The target is the ribosomal-processing cysteine protease Prp from Lapidilactobacillus.

Target sequence: MIQVVLHHEGDLTTPIDGYRIYGHANYAEKGQDIVCAAVSVLSVTITDELEAPIIESHSDNTLGVTQFKDCPENRVLINALEHGLRSIQRDYGGFIAVNDATGGW

Starting minibinder: DVNDYILRIDYPIPQKDGTERVPNRIRLEKDGKVTYIDFALIVRDGRASVDYSSVSSDDLKIVKEVFEDLGLDADSYKNTKYAAIILNHLQ

Predicted structure:
Amino acid sequence: MIQVVLHHEGDLTTPIDGYRIYGHANYAEKGQDIVCAAVSVLSVTITDELEAPIIESHSDNTLGVTQFKDCPENRVLINALEHGLRSIQRDYGGFIAVNDATGGW
Amino acid sequence: DVNDYILRIDYPIPQKDGTERVPNRIRLEKDGKVTYIDFALIVRDGRASVDYSSVSSDDLKIVKEVFEDLGLDADSYKNTKYAAIILNHLQ
Repeated sequence: MIQVVLHHEGDLTTPIDGYRIYGHANYAEKGQDIVCAAVSVLSVTITDELEAPIIESHSDNTLGVTQFKDCPENRVLINALEHGLRSIQRDYGGFIAVNDATGGW
Repeated sequence: DVNDYILRIDYPIPQKDGTERVPNRIRLEKDGKVTYIDFALIVRDGRASVDYSSVSSDDLKIVKEVFEDLGLDADSYKNTKYAAIILNHLQ
């Protein structure tokens, strides 16, 4: 299952200020997994367009993205990322889990 | 063999010559010890490469091993400033 953590700067009503994405959908075999492909393209594309992020790539293949500017352009990108990931979860529940977090990572 | 690391990529710093300098850090944990390797990427015209003057030759071997483990080529990621360094986990 793909794990997505959307981190909020305060409580869950506050803006997303970071995210982590890790794991595998196991929806299909490598090269044929449309869930993994959808999450990968969405996450890479949005992350690459952010203004001034700090990006972490972990040896366990976790993507971590934090400390990007609070600006309208980044807000639009983050809203699109959240909407896309929750839409994939709605259609492919059991292969991706999107969770919200607050406080320390 | 590098199997317990975090590659951190900081935001780019504009340079006088129109390039961007992107600080990087590898946190490597091995045999209960944590070490840090600091180096930089130079971004020119949407193309990133390692600034070889920012890292020792011994540490550069580790940097290249980490990039290889991530499925990245340090000298060939066109059209992406720094984000193309980051993901191989979803295939």

Every structure and every effect on binding described here was computed, not measured in an experiment.

The first mutant changed the binder's I to L at position 6 and Q to E at position 91. I6, in the first strand, lay against target E56 and H58, while the terminal Q91 grazed target H24 and K30. The result was a predicted loss against the starting design, which remained the reference. Both new residues kept those contacts and E91 also brushed target S40, but binder L87 came off target V44, possibly explaining the cost.

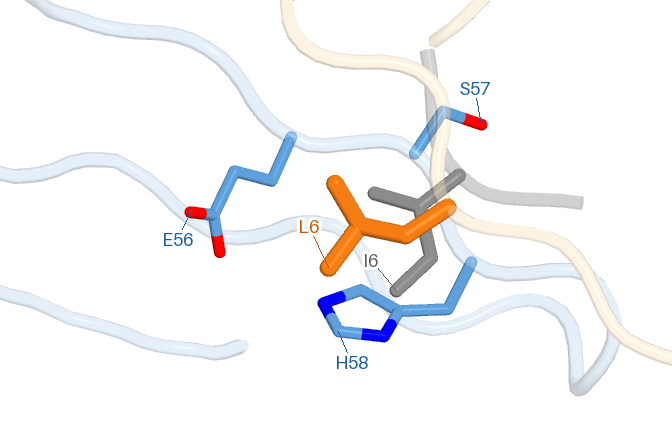
I to L at position 6, with the old side chain gray, the new one orange, and target E56, S57 and H58 blue. Dashes in these pictures mark polar contacts in a single prediction; the text goes by what most predictions agree on, which may be fewer bonds.

Next came I to D at position 86, a loop residue that had rested on target T47 and L63. This gave a predicted gain and became the reference. D86 made no stable contact with the target, so its contacts don't explain the benefit. Aspartate may have favored a different arrangement of the loop.

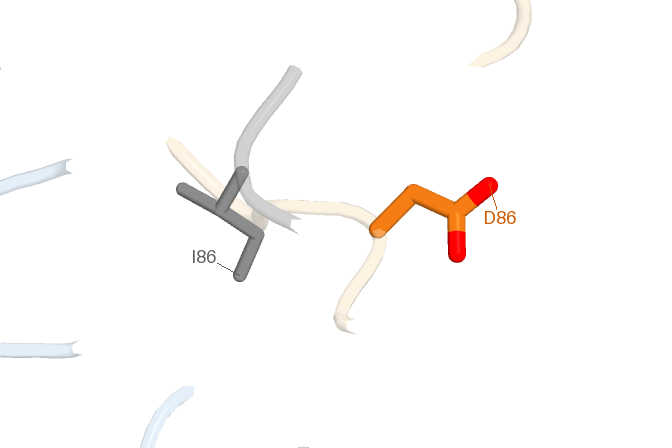
I to D at position 86, with the old binder laid onto the new pose.

K to E at position 33 reversed a charge in the fourth strand, where the lysine had no lasting target contact. Predicted binding was essentially unchanged, and the mutation was not kept. E33 also stayed clear of the target, although the pose shifted and binder Y82 reached target T47.

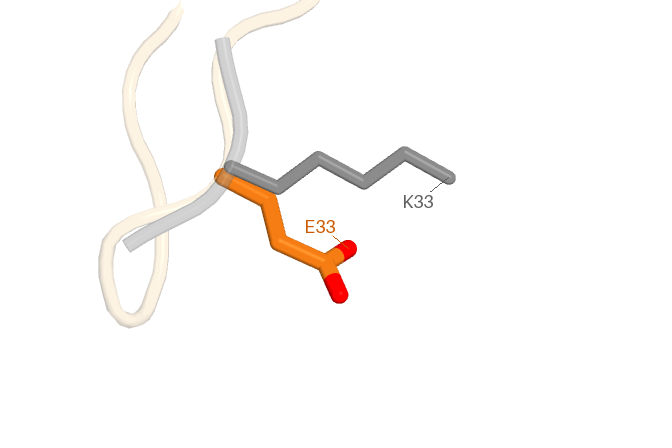
K to E at position 33 of the binder.

L to M at position 7 was paired with I to T at position 85. L7 had shared a backbone hydrogen bond with target S57, and loop residue I85 had leaned on target I55. A large predicted loss followed. M7 preserved the bond, but T85 lost its hold and the pose moved. Giving up a hydrophobic contact is a plausible cause, though the methionine may have contributed.

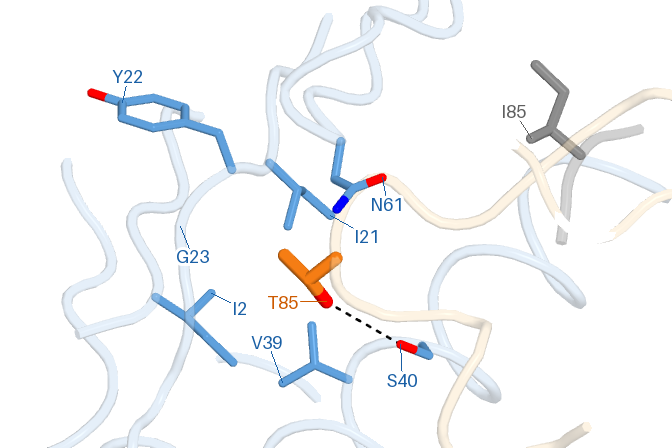
I to T at position 85, with the old binder laid onto the new pose and target residues including I21, V39, S40 and N61.

Another mutant combined N to Q at position 3 with R to P at position 8. The backbone of N3 had hydrogen-bonded to target S59, and R8 had lain against target I54. The predicted loss was large, and the binder could no longer be placed reliably. Proline lacks a backbone NH and fits strands poorly, so it may have disrupted the first strand, but it was not tested alone.

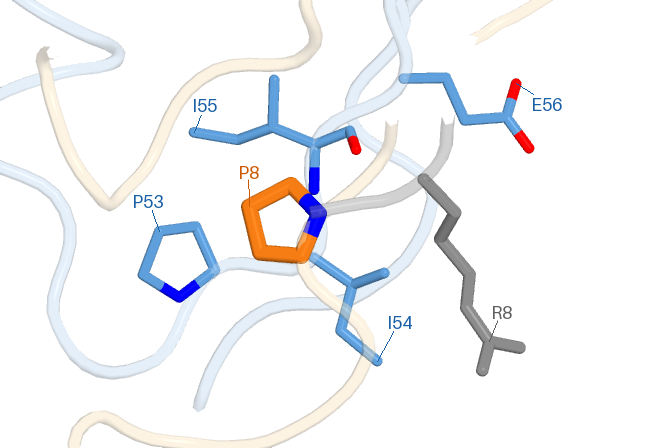
R to P at position 8, laid onto the earlier pose beside target P53 through E56.

Within the first strand, D to S at position 4 accompanied L to I at position 7. D4 had only brushed target S59, whereas L7 paired with the backbone of target S57. This brought a large predicted loss, with no dependable binding pose. Isoleucine normally suits strands, so the reason is unclear; either its different shape or the removal of D4 could have mattered.

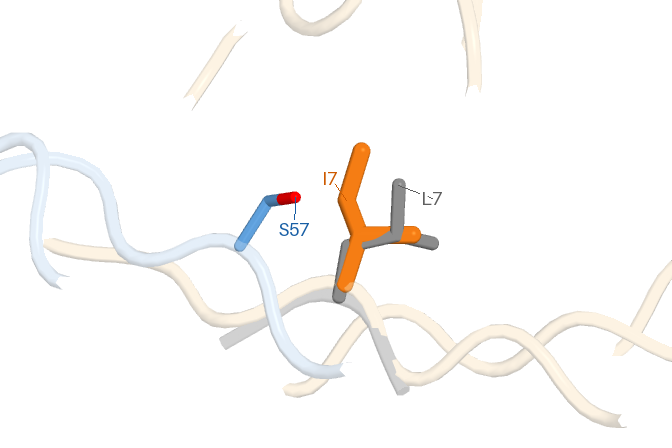
L to I at position 7, next to target S57.

L to F at position 7 then altered that partner of target S57 by itself. It produced a predicted loss. The backbone bond survived and binder R8 even added a contact with target E56, so the contacts offer no explanation. Perhaps the ring fitted the available space less well than leucine.

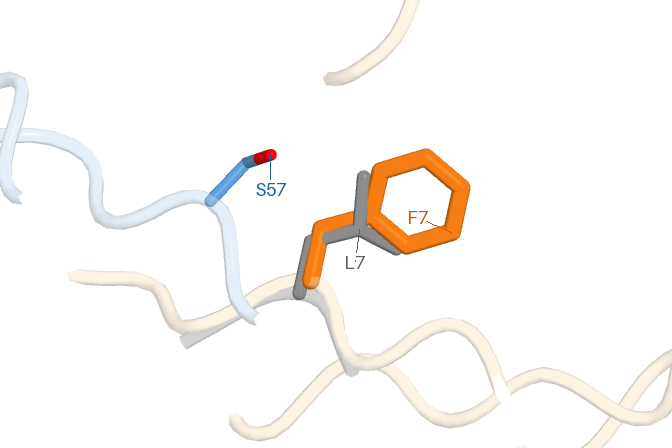
L to F at position 7, next to target S57.

In the C-terminal loop, Y to L at position 82 came with A to S at position 83. Y82 had grazed target D48, and A83 had no regular partner. The pair registered a predicted loss. L82 settled on target T47, S83 skimmed target V44 and D48, and binder L90 reached target A37. However, the pose shifted and binder Q91 lost its backbone hydrogen bond to target H24, which may have outweighed those additions.

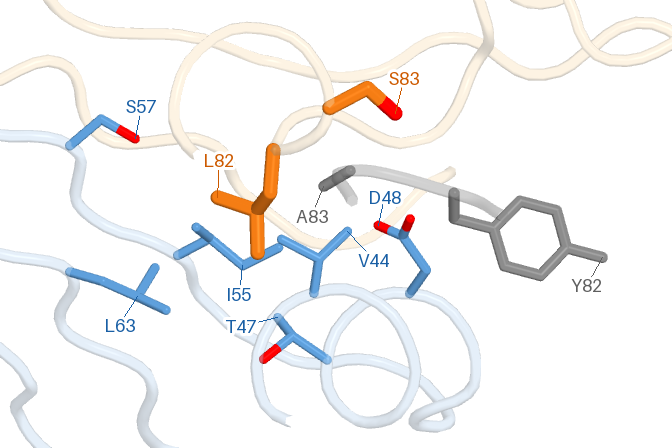
Y to L at position 82 and A to S at position 83 near target V44, T47 and D48, with the old binder laid onto the new pose.

N to K at position 3 and I to G at position 85 replaced a residue bonded through its backbone to target S59 and one resting on target I55. The outcome was a predicted loss. In the altered pose, K3 hardly reached S59 and G85 held no contact. Both sites had loosened, and glycine may also have made the loop too flexible.

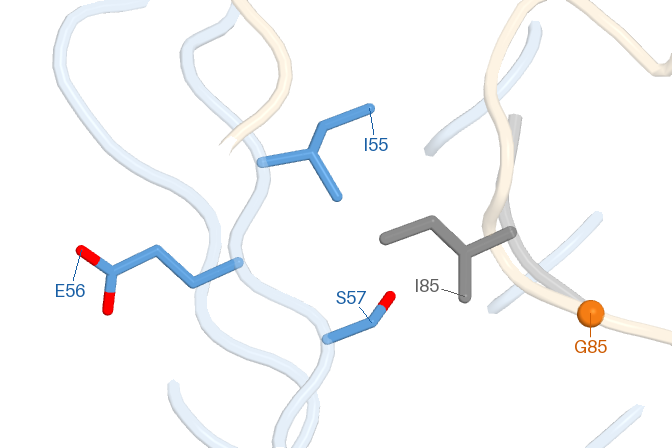
I to G at position 85, with target I55, E56 and S57.

I to N at position 6 was tried with Q to Y at position 91. In the reference, I6 covered target E56 and H58, while Q91 touched target C36 and bonded through its backbone to target H24. There was a large predicted loss, and no trustworthy pose emerged. Asparagine is a poorer strand former than isoleucine, and tyrosine could have crowded the terminus, but the effects could not be separated.

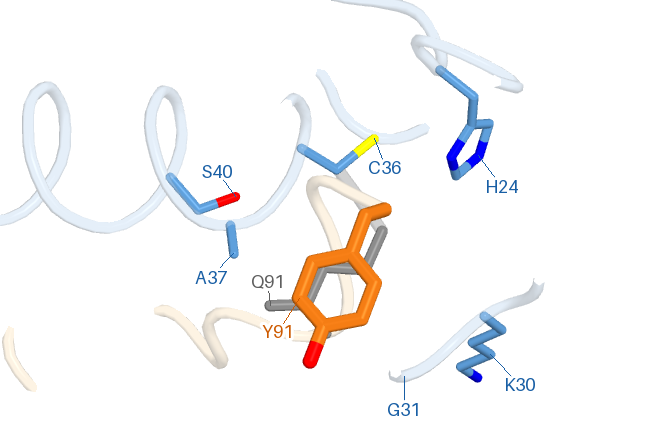
Q to Y at position 91, among target residues including H24, K30, G31 and C36.

The next mutant carried A to G at position 84 and L to I at position 87. A84 had no persistent target contact, while L87 sat on target V44. This one suffered a large predicted loss, leaving its placement uncertain. Extra flexibility from glycine or branching close to the backbone from isoleucine might have unsettled the loop.

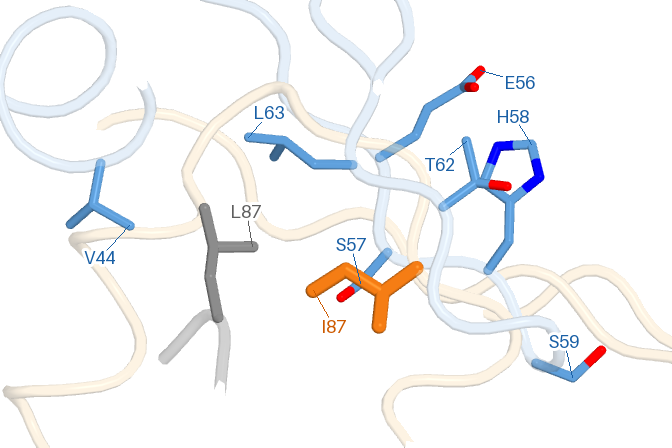
L to I at position 87, laid onto the earlier pose with target residues including V44, S57 and L63.

Y to L at position 11 was combined with L to F at position 70. Y11, in the loop after the first strand, had contacted target A52, and helix residue L70 had just reached target S57. Together they caused a large predicted loss. No reliable pose was available to interpret, though a bulkier residue at 70 could have disturbed the binder's own packing.

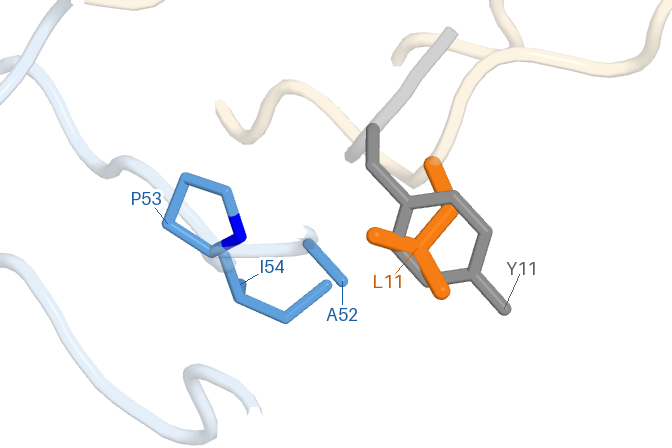
Y to L at position 11, beside target A52, P53 and I54.

A to D at position 40 went in alongside T to V at position 80. Binder A40, in the fourth strand, had no settled target contact, and T80 hydrogen-bonded to target D48. The prediction was about level, so the reference stood. D40 remained uninvolved and V80 rested against D48, suggesting that the threonine's hydrogen bond was dispensable.

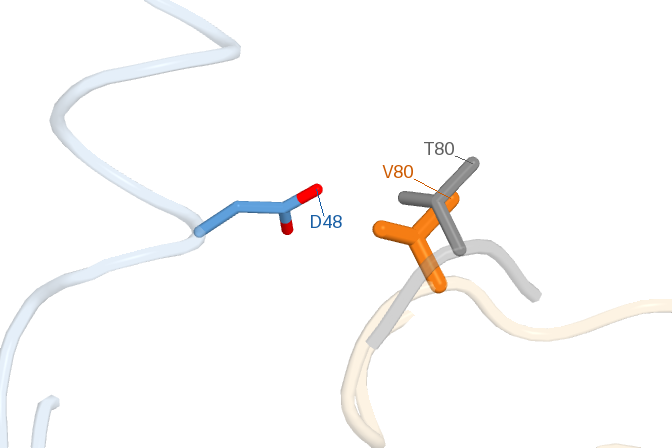
T to V at position 80, beside target D48.

K to I at position 81 and L to Y at position 87 changed loop residues lying against target D48 and V44, respectively. A predicted loss resulted. I81 disengaged, and Y87 only grazed target S40. Removing a positive charge near D48, losing leucine's hydrophobic fit on V44, or both could account for it.

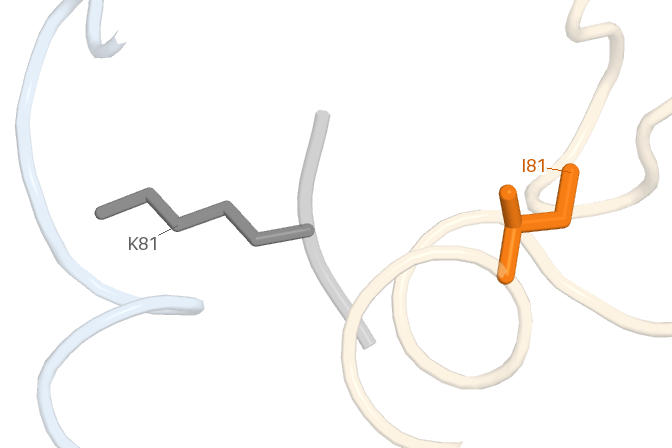
K to I at position 81, with the old binder laid onto the new pose.

Y to P at position 11 was joined by H to K at position 89. Y11 had touched target A52, and loop residue H89 had touched target N61. The mutant showed a predicted gain and became the reference, retaining D86. P11 nestled against target A52, P53 and I54, while K89 kept the N61 contact and added a backbone hydrogen bond to it. Proline's compact, rigid ring may have suited that nonpolar patch, but neither mutation can be credited alone.

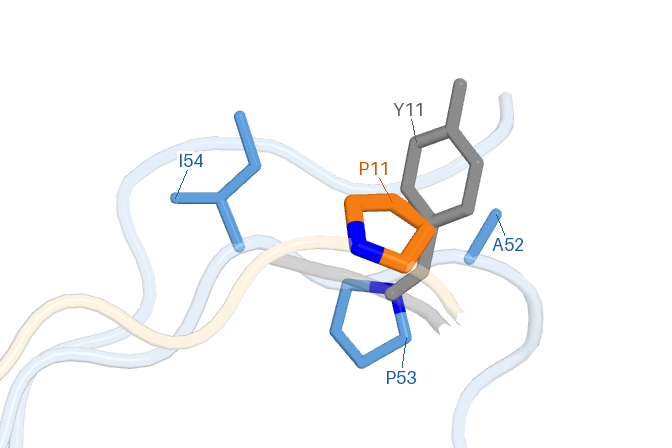
Y to P at position 11, beside target A52, P53 and I54.

On that background came A to S at position 83 and D to F at position 86. A83 had lightly touched target D48 and I55, and D86 had no stable partner. The combination gave a predicted loss. S83 met target V44 and hydrogen-bonded to D48, and F86 lay on target I21 and L63. The pose shifted, bringing binder Y82 onto target I55 but pulling binder Y5, P11 and I85 off target H58, I54 and L63, respectively. The new contacts apparently came at the expense of more useful ones.

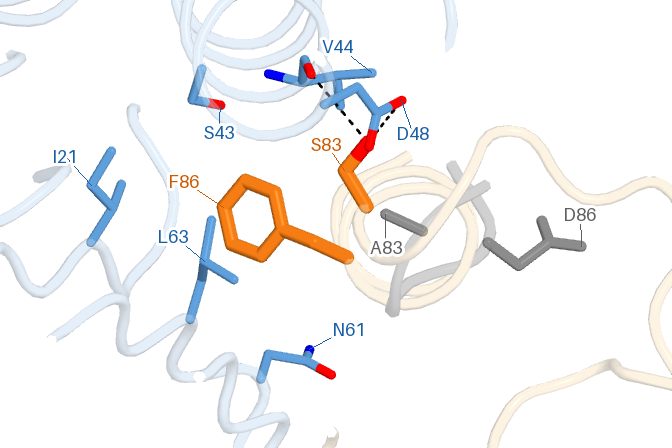
D to F at position 86 and A to S at position 83 near target I21, V44, D48 and L63, with the old binder laid onto the new pose.

L to F at position 7 was retried in the current reference, where L7 still paired with the backbone of target S57. This time the predicted loss was large. F7 lost that bond and merely brushed target I55, the pose moved, and binder I85 left target L63. The ring seems to have been harder to accommodate on this background.

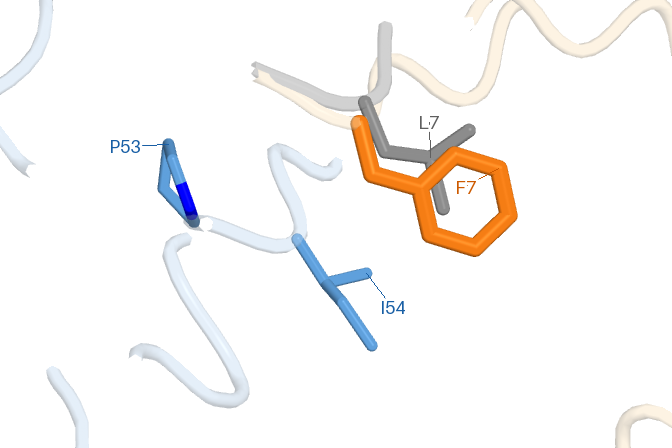
L to F at position 7 near target P53 and I54, with the old binder laid onto the new pose.

The best design overall carried Y to P at position 11, I to D at position 86 and H to K at position 89. It had a confidently modelled interface and a large predicted gain over the start.

Final sequence: DVNDYILRIDPPIPQKDGTERVPNRIRLEKDGKVTYIDFALIVRDGRASVDYSSVSSDDLKIVKEVFEDLGLDADSYKNTKYAAIDLNKLQ

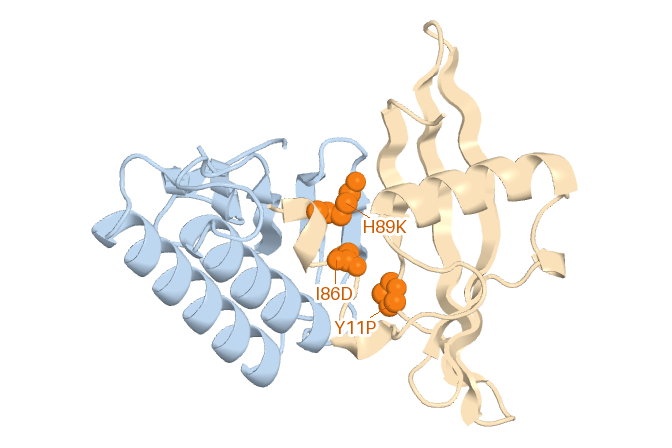
The final complex, with the target pale blue, the binder pale orange and the side chains that differ from the start as orange spheres.

For this target, the predictions favored a binder strand whose Y5, L7 and I9 paired with the backbones of target S59, S57 and I55. Binder I6 covered target E56 and H58, R8 lay on target I54, and a compact P11 fitted target A52 through I54. Leucine was preferred at position 7 even though its main contact was through the backbone: every mutant replacing it fared worse, although only phenylalanine was tested alone.

The C-terminal loop supplied the other main contact surface. There the predictions favored aliphatic side chains, with binder I85 on target L63, L87 on target S40, V41 and V44, and L90 on target S40. The backbones of binder K81, A84, K89 and Q91 hydrogen-bonded to target D48, S57, N61 and H24, respectively, and an aspartate free of the target beat isoleucine at position 86. On the weaker evidence of paired mutations, the predictions argued against proline within the first strand, glycine at 84 or 85, threonine at 85, and aromatics at 86 or 87. Extra loop contacts did not pay off when they displaced existing ones.